Interviewer: What is the target, and where is the site?

Designer: It is a heavy-metal-associated domain-containing protein from Bacteroidota. The site is a lysine-rich surface of helix, loop and strand with a few exposed hydrophobic side chains. All structures and outcomes here are computed predictions, untested by experiment.

Interviewer: The target sequence is: MKKNQVITAILLLIFSSLALNAQEKNKKELQTVKFETSIDCENCVNTIMKNVPFEKGVKDVKCDLTTKEVSIKYQEDKTSPEKLKRSIEKLGYTASEIKEKKKEEGSPQGKRQ

The starting antibody Fv is: VH: QVQLQESGPGLVKPSETLSLTCTVSGFSISDSDLHWVRQAPGKGLEWLGVIQSDGFDDYNTPFTSRLTISVDTSKNQFSLKLSSVTAADTAVYYCARAEDMPFYHWGQGTLVTVSS VL: EIVLTQSPDFQSVTPKEKVTITCRASQSVYELLHWYQQKPDQSPKLLIKHASELLSGIPSRFSGSGSGTDFTLTINSLEAEDAATYYCQQRLGRIATFGQGTKLEIK

Predicted structure:
Amino acid sequence: MKKNQVITAILLLIFSSLALNAQEKNKKELQTVKFETSIDCENCVNTIMKNVPFEKGVKDVKCDLTTKEVSIKYQEDKTSPEKLKRSIEKLGYTASEIKEKKKEEGSPQGKRQ
Amino acid sequence: QVQLQESGPGLVKPSETLSLTCTVSGFSISDSDLHWVRQAPGKGLEWLGVIQSDGFDDYNTPFTSRLTISVDTSKNQFSLKLSSVTAADTAVYYCARAEDMPFYHWGQGTLVTVSS
Amino acid sequence: EIVLTQSPDFQSVTPKEKVTITCRASQSVYELLHWYQQKPDQSPKLLIKHASELLSGIPSRFSGSGSGTDFTLTINSLEAEDAATYYCQQRLGRIATFGQGTKLEIK
Repeated sequence: MKKNQVITAILLLIFSSLALNAQEKNKKELQTVKFETSIDCENCVNTIMKNVPFEKGVKDVKCDLTTKEVSIKYQEDKTSPEKLKRSIEKLGYTASEIKEKKKEEGSPQGKRQ
Repeated sequence: QVQLQESGPGLVKPSETLSLTCTVSGFSISDSDLHWVRQAPGKGLEWLGVIQSDGFDDYNTPFTSRLTISVDTSKNQFSLKLSSVTAADTAVYYCARAEDMPFYHWGQGTLVTVSS
Repeated sequence: EIVLTQSPDFQSVTPKEKVTITCRASQSVYELLHWYQQKPDQSPKLLIKHASELLSGIPSRFSGSGSGTDFTLTINSLEAEDAATYYCQQRLGRIATFGQGTKLEIK
């Protein structure tokens, strides 16, 4: 196989991989943020679920009354954890972003705080 | 005044692609989620999918391989394409607009018959 | 996936009577359940949003209640024009589902 044919095949594979990564990144522009909140009742959850899912860039919202956590999937180019924190606070609840601190090993794990 | 109007062929042959357009007026597409819902004759309402003005979309699970919803904000239109249709796809197709959750505004609906 | 099951599927009703339609969700939808009325050959019409919020222009004989998984649409004194099919619908975020519908006919 000539060098030009091998180089062309390698470039096509790289281009296909870059296209797949771009498409995967476009689908994975969704980020997840978790907040520790002051929610403590079904009515608190109703209030969040009536409002937060409909903000620009929000794609999914889950509330857990046991842990008092609100988890939000969002588009990173449309909103941010700070905007989403303020949205929860405007509804009358405290909200603190739960940041997953990286361990020194190569497999960081999220922990609820 | 908010209006939605479906348009497209009323008859589609099996295995072909069903293609519909919803033309909207009286609101900004950028402020709304735009939905397609269908209803087979004598049956209930079936949600098909949603699109936002930036092209972000989601579909009812059975349709993920066959259904594409798209938006053209310059024409105030959004569209539905359903590939590989069968008689089971015969239905009235509605476009609908949501603001804060429920569907406040519906088109008139258009009947699409899938028949040889 | 959230499944909405309505009851009954069909009811033949007498004018002036109280009619109750139920909708049960397979998991909590909080208060985020909506009711639609559909008359023959017409598009669905939103009656009640968020379980109990009656839309402007909807007669006060319609009411809704419930939270979590169990919801009720009530027509307190049925009128002939209320003969229609009624659907409950949930929409948590972008994904929507409808109940199978309840058809009311006049005796």

How do we tell residues apart?

Designer: Binder residues carry HC or LC, for heavy or light chain, and the rest are the target's. Numbering is sequential along each chain.

Interviewer: The first candidate changes D to L at HC position 100 and E to Y at LC position 31. What happens?

Designer: HC D100 grazes F54, while LC E31 hydrogen-bonds to N46 and forms a salt bridge with K50. Predicted binding is weaker. No reliable pose emerges, and neither change can be blamed alone.

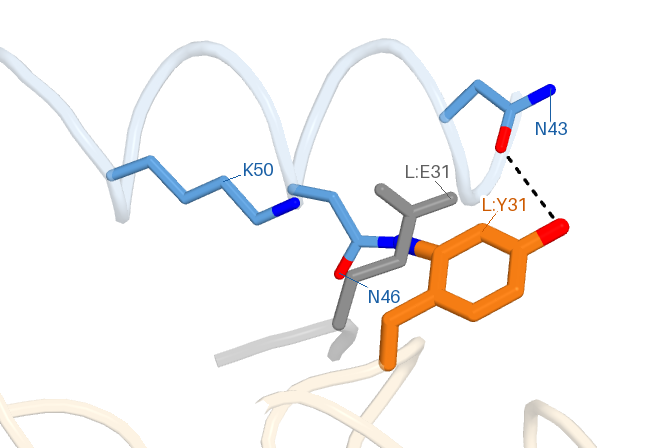
E to Y at LC position 31 near N43, N46 and K50, with the old side chain gray, the new orange and target residues blue. The close-ups each come from a single predicted structure, whose polar contacts are dashed; only those that persist from model to model count as bonds in the text.

Interviewer: And Y to A at LC position 30?

Designer: This CDR-L1 tyrosine rests against V45 and M49. The candidate is predicted to bind worse. Its placement is uncertain, but alanine is probably too small to cover that hydrophobic patch.

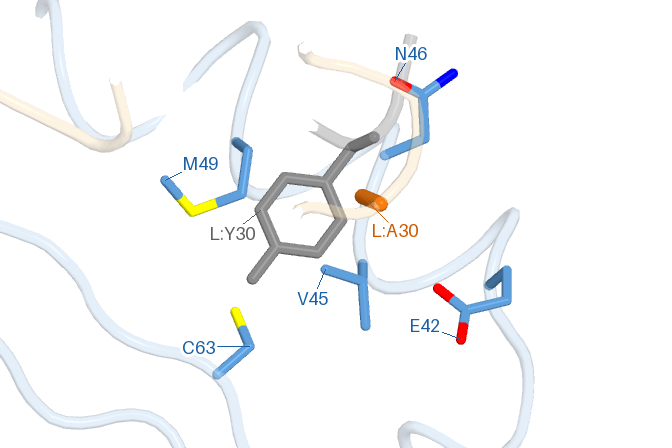
Y to A at LC position 30, near V45 and M49.

Interviewer: What about Q to D at HC position 52 with D to R at HC position 100?

Designer: HC Q52, in CDR-H2, has no stable contact, and HC D100, in CDR-H3, only brushes F54. Predicted binding is much stronger, making this the current lead. In a shifted pose, HC D52 pairs with K59, while HC R100 lies against F54 and hydrogen-bonds to the K50 backbone. Either change, or both, could explain the gain.

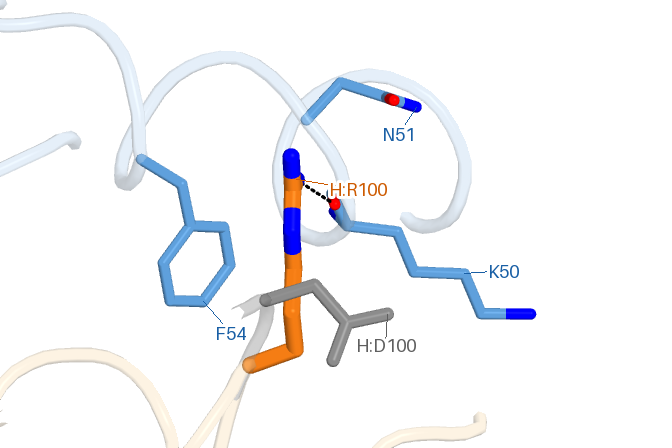
D to R at HC position 100, near K50, N51 and F54.

Interviewer: From there, F to D at HC position 56?

Designer: The phenylalanine touches L30, K59 and Q75. Replacing it is predicted to strengthen binding, and the change is kept. The pose moves again: HC D56 and HC D58 form salt bridges with K59, and HC D52 and HC D54 with K56. An acidic loop seems to suit these lysines.

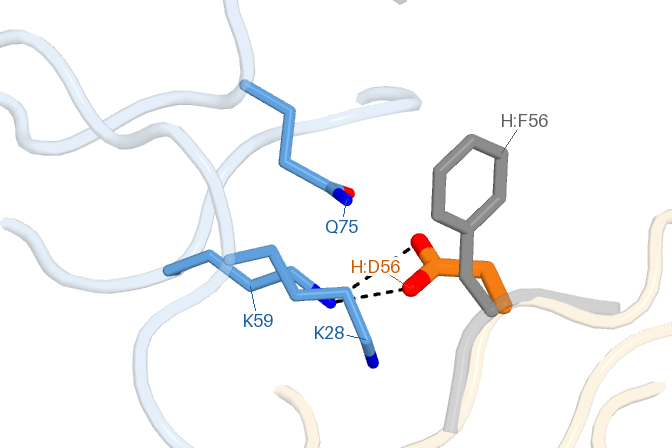
F to D at HC position 56, near K28, K59 and Q75, with the old binder overlaid on the new pose.

Interviewer: How does E to L at LC position 31 fare?

Designer: The glutamate engages N46 and K50, yet predicted binding is about the same without it, so the current lead stays. Leucine sits against N46, perhaps offsetting the lost polar bonds.

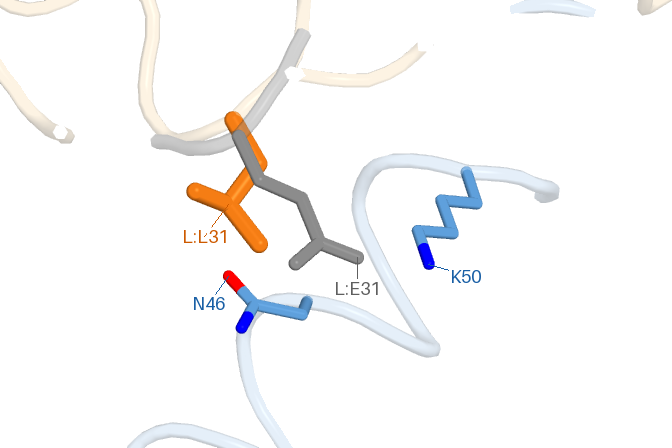
E to L at LC position 31, near N46 and K50.

Interviewer: And D to L at HC position 52 with D to F at HC position 54?

Designer: Both aspartates pair with K56. This candidate is predicted to bind worse. The pose shifts, leaving leucine without a steady partner and phenylalanine against K56. Losing both charge pairs probably hurts, and the current lead's bridge from HC R100 to E55 goes too.

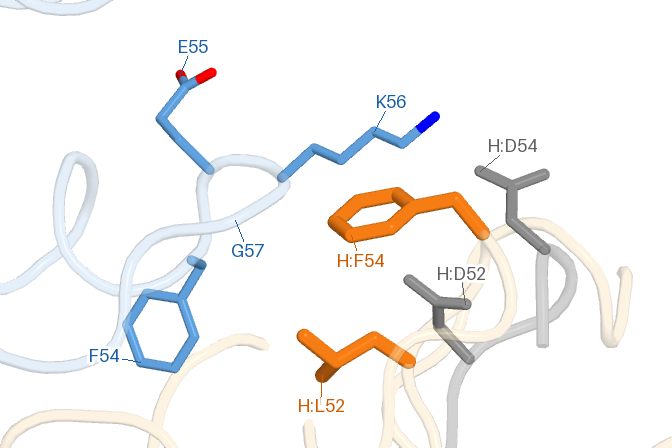
D to L at HC position 52 and D to F at HC position 54, near E55 and K56, with the old binder overlaid on the new pose.

Interviewer: What does R to W at LC position 94 do?

Designer: This CDR-L3 arginine sits near K59, another positive charge. The change is predicted to weaken binding. Tryptophan only skims P53 and K59, and the bridges from HC D56 to K59 and HC R100 to E55 disappear, suggesting an indirect cost.

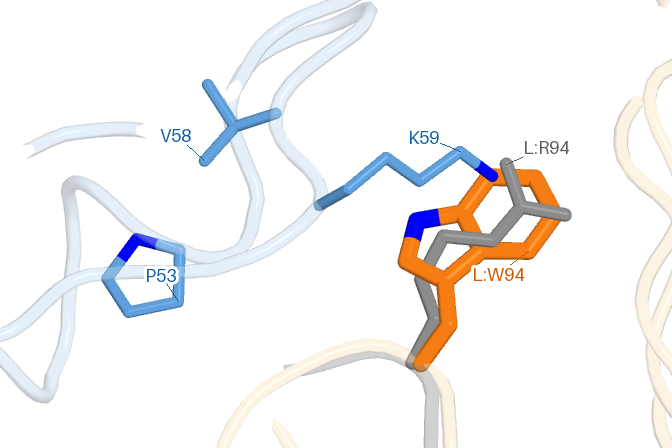
R to W at LC position 94, near P53, V58 and K59.

Interviewer: How about D to I at HC position 58 with R to K at LC position 91?

Designer: HC D58 pairs with K59, and LC R91, in CDR-L3, hardly reaches F54. Predicted binding is weaker. Isoleucine touches K59 but cannot balance its charge, while lysine still just grazes F54. The lost bridge is a plausible cause, though the changes are not separated.

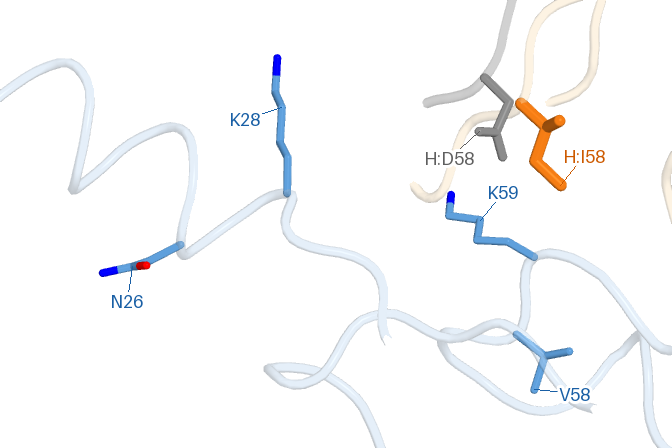
D to I at HC position 58, near K28 and K59.

Interviewer: And R to L at LC position 91, alone?

Designer: The arginine has only that glancing contact with F54. Predicted binding is essentially unchanged, and the change is not kept. Leucine brushes F54 too, so the positive charge seems dispensable.

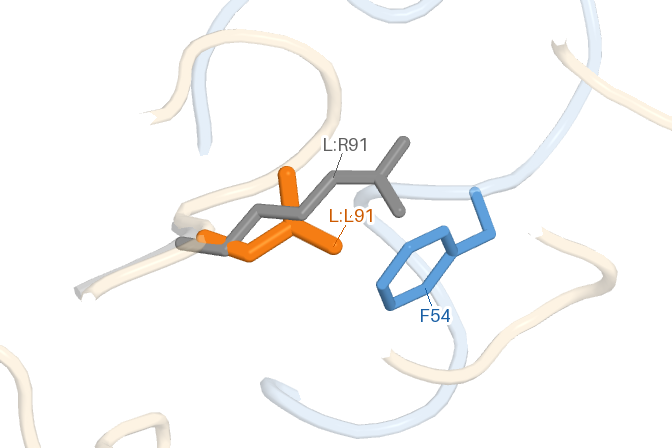
R to L at LC position 91, near F54.

Interviewer: What about R to E at LC position 91?

Designer: Starting from the same light touch on F54, this is predicted to weaken binding. The pose shifts, and both glutamate and LC R94 settle against F54. Those contacts don't explain the loss, though an acid may be poorly accommodated beside the ring.

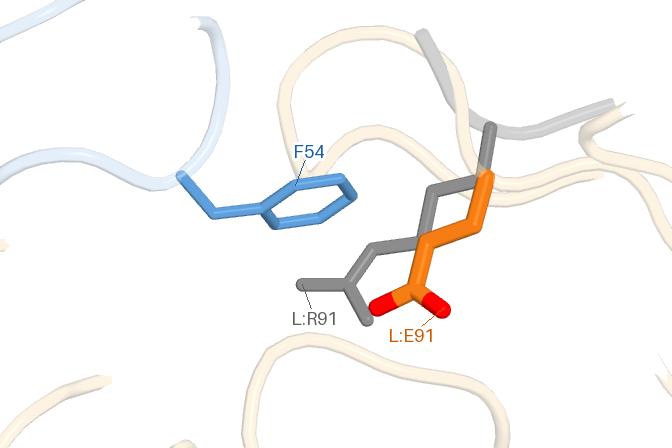
R to E at LC position 91, near F54.

Interviewer: Then Y to I at LC position 30 with R to F at LC position 91?

Designer: The tyrosine covers V45 and M49, and the arginine skims F54. The candidate is predicted to bind far worse. Phenylalanine presses against F54, but isoleucine scarcely reaches E42, V45, N46 and M49. Losing tyrosine is the likelier cause, given the alanine result, although both changes may contribute.

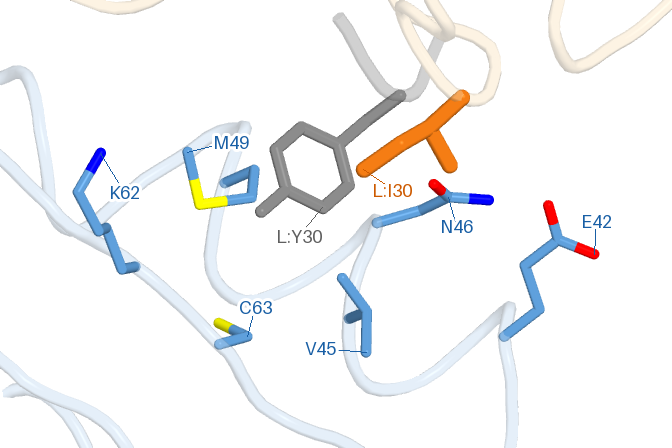
Y to I at LC position 30, near E42, V45, N46 and M49.

Interviewer: What happens with R to S at HC position 100 and E to N at LC position 31?

Designer: HC R100 hydrogen-bonds to N51, lies against F54 and pairs with E55, while LC E31 engages N46 and K50. Predicted binding is weaker. Serine still touches F54 and asparagine N46, but the polar bonds vanish. Since LC position 31 tolerates leucine, the arginine is probably the greater loss.

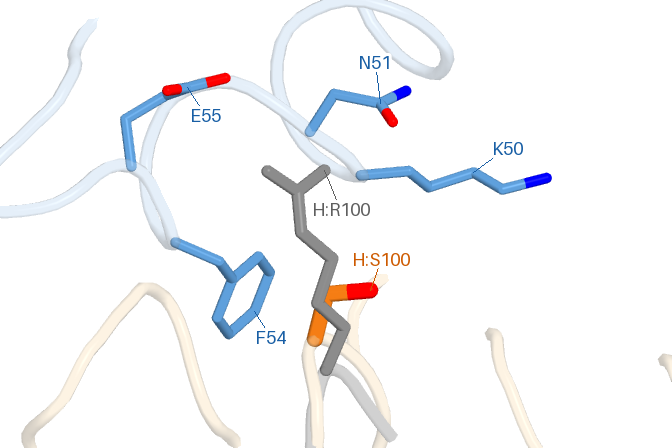
R to S at HC position 100, near N51, F54 and E55.

Interviewer: And R to T at LC position 94?

Designer: The arginine neighbours the like-charged K59. With threonine, the antibody is predicted to bind worse. It hardly meets K59, and HC bridges to K56, K59 and E55 are lost, though one forms to K78. As with tryptophan, removing arginine may unsettle the neighbouring loops.

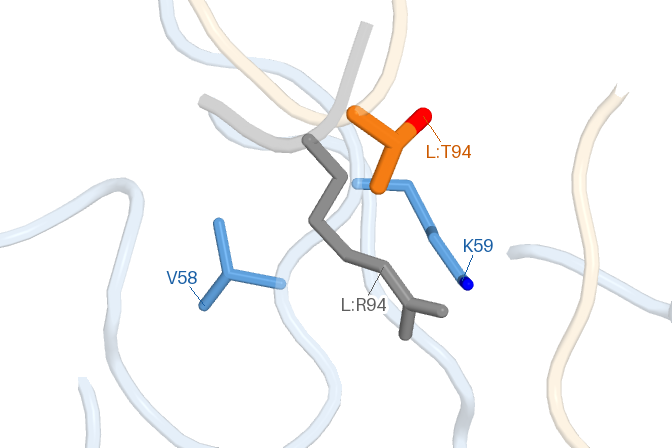
R to T at LC position 94, near V58 and K59.

Interviewer: What about Y to D at LC position 30?

Designer: That removes the ring lying on V45 and M49, and predicted binding is much weaker. There is no dependable pose to inspect, but a short, charged side chain likely suits this hydrophobic patch poorly.

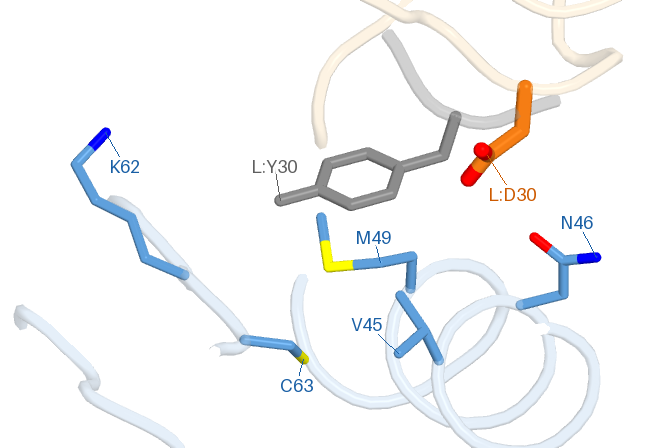
Y to D at LC position 30, near V45 and M49.

Interviewer: How does D to Y at HC position 58 fare?

Designer: The aspartate forms a salt bridge with K59. The change is predicted to weaken binding. Tyrosine only grazes K59, and the pose shifts so that HC D52 and HC D54 pair with that lysine, the former leaving K56. This rearrangement apparently fails to compensate.

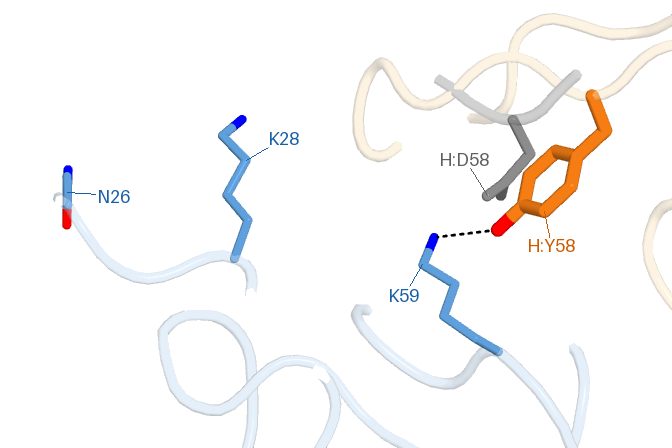
D to Y at HC position 58, near N26, K28 and K59.

Interviewer: And E to V at LC position 31?

Designer: The glutamate hydrogen-bonds to N46 and pairs with K50. This candidate is predicted to bind better and becomes the current lead. Valine simply rests against N46. Leucine does too, so contacts don't explain the difference, though valine's compact shape may fit better.

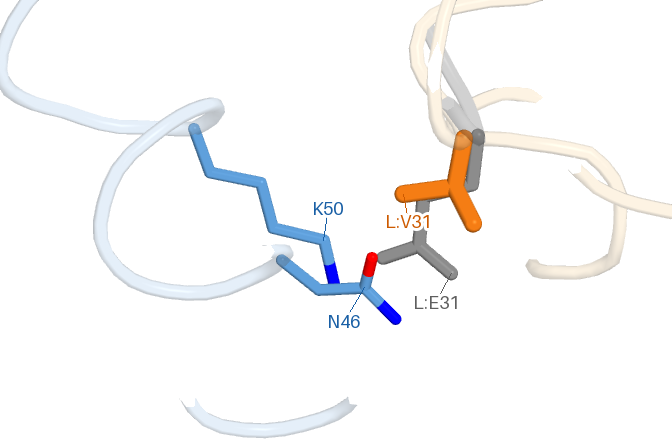
E to V at LC position 31, near N46 and K50.

Interviewer: Which candidate is best overall?

Designer: That one, which is predicted to bind far better than the start. It carries HC D52, HC D56, HC R100 and LC V31: VH: QVQLQESGPGLVKPSETLSLTCTVSGFSISDSDLHWVRQAPGKGLEWLGVIDSDGDDDYNTPFTSRLTISVDTSKNQFSLKLSSVTAADTAVYYCARAERMPFYHWGQGTLVTVSS VL: EIVLTQSPDFQSVTPKEKVTITCRASQSVYVLLHWYQQKPDQSPKLLIKHASELLSGIPSRFSGSGSGTDFTLTINSLEAEDAATYYCQQRLGRIATFGQGTKLEIK

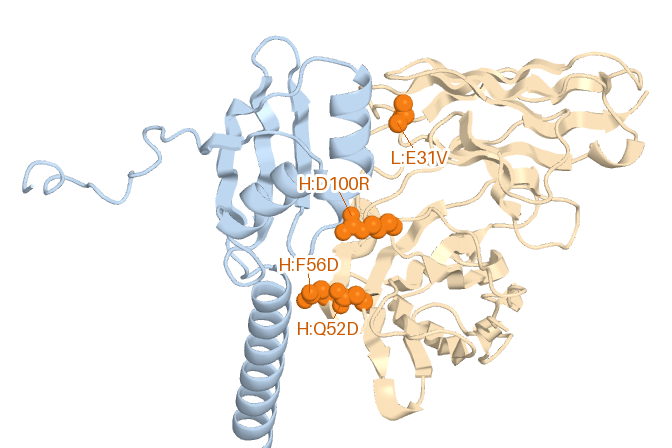
The final complex, with the target pale blue, the binder pale orange and side chains differing from the start as orange spheres.

Interviewer: So what does this target want from a binder?

Designer: The predictions favor an acidic CDR-H2, with HC D52 and HC D54 facing K56, HC D58 facing K59, and aspartate over phenylalanine at HC position 56. They favor arginine at HC position 100, reaching N51, F54 and E55, tyrosine at LC position 30 over V45 and M49, and compact valine at LC position 31 beside N46. LC L32, LC H50 and LC E53 surround K50, though no candidate varies them.

They disfavor swapping the CDR-H2 acids for hydrophobic residues, shrinking LC Y30, or placing glutamate at LC position 91, where leucine is tolerated. They also favor keeping LC R94 over tryptophan or threonine, despite its apparent charge clash with K59.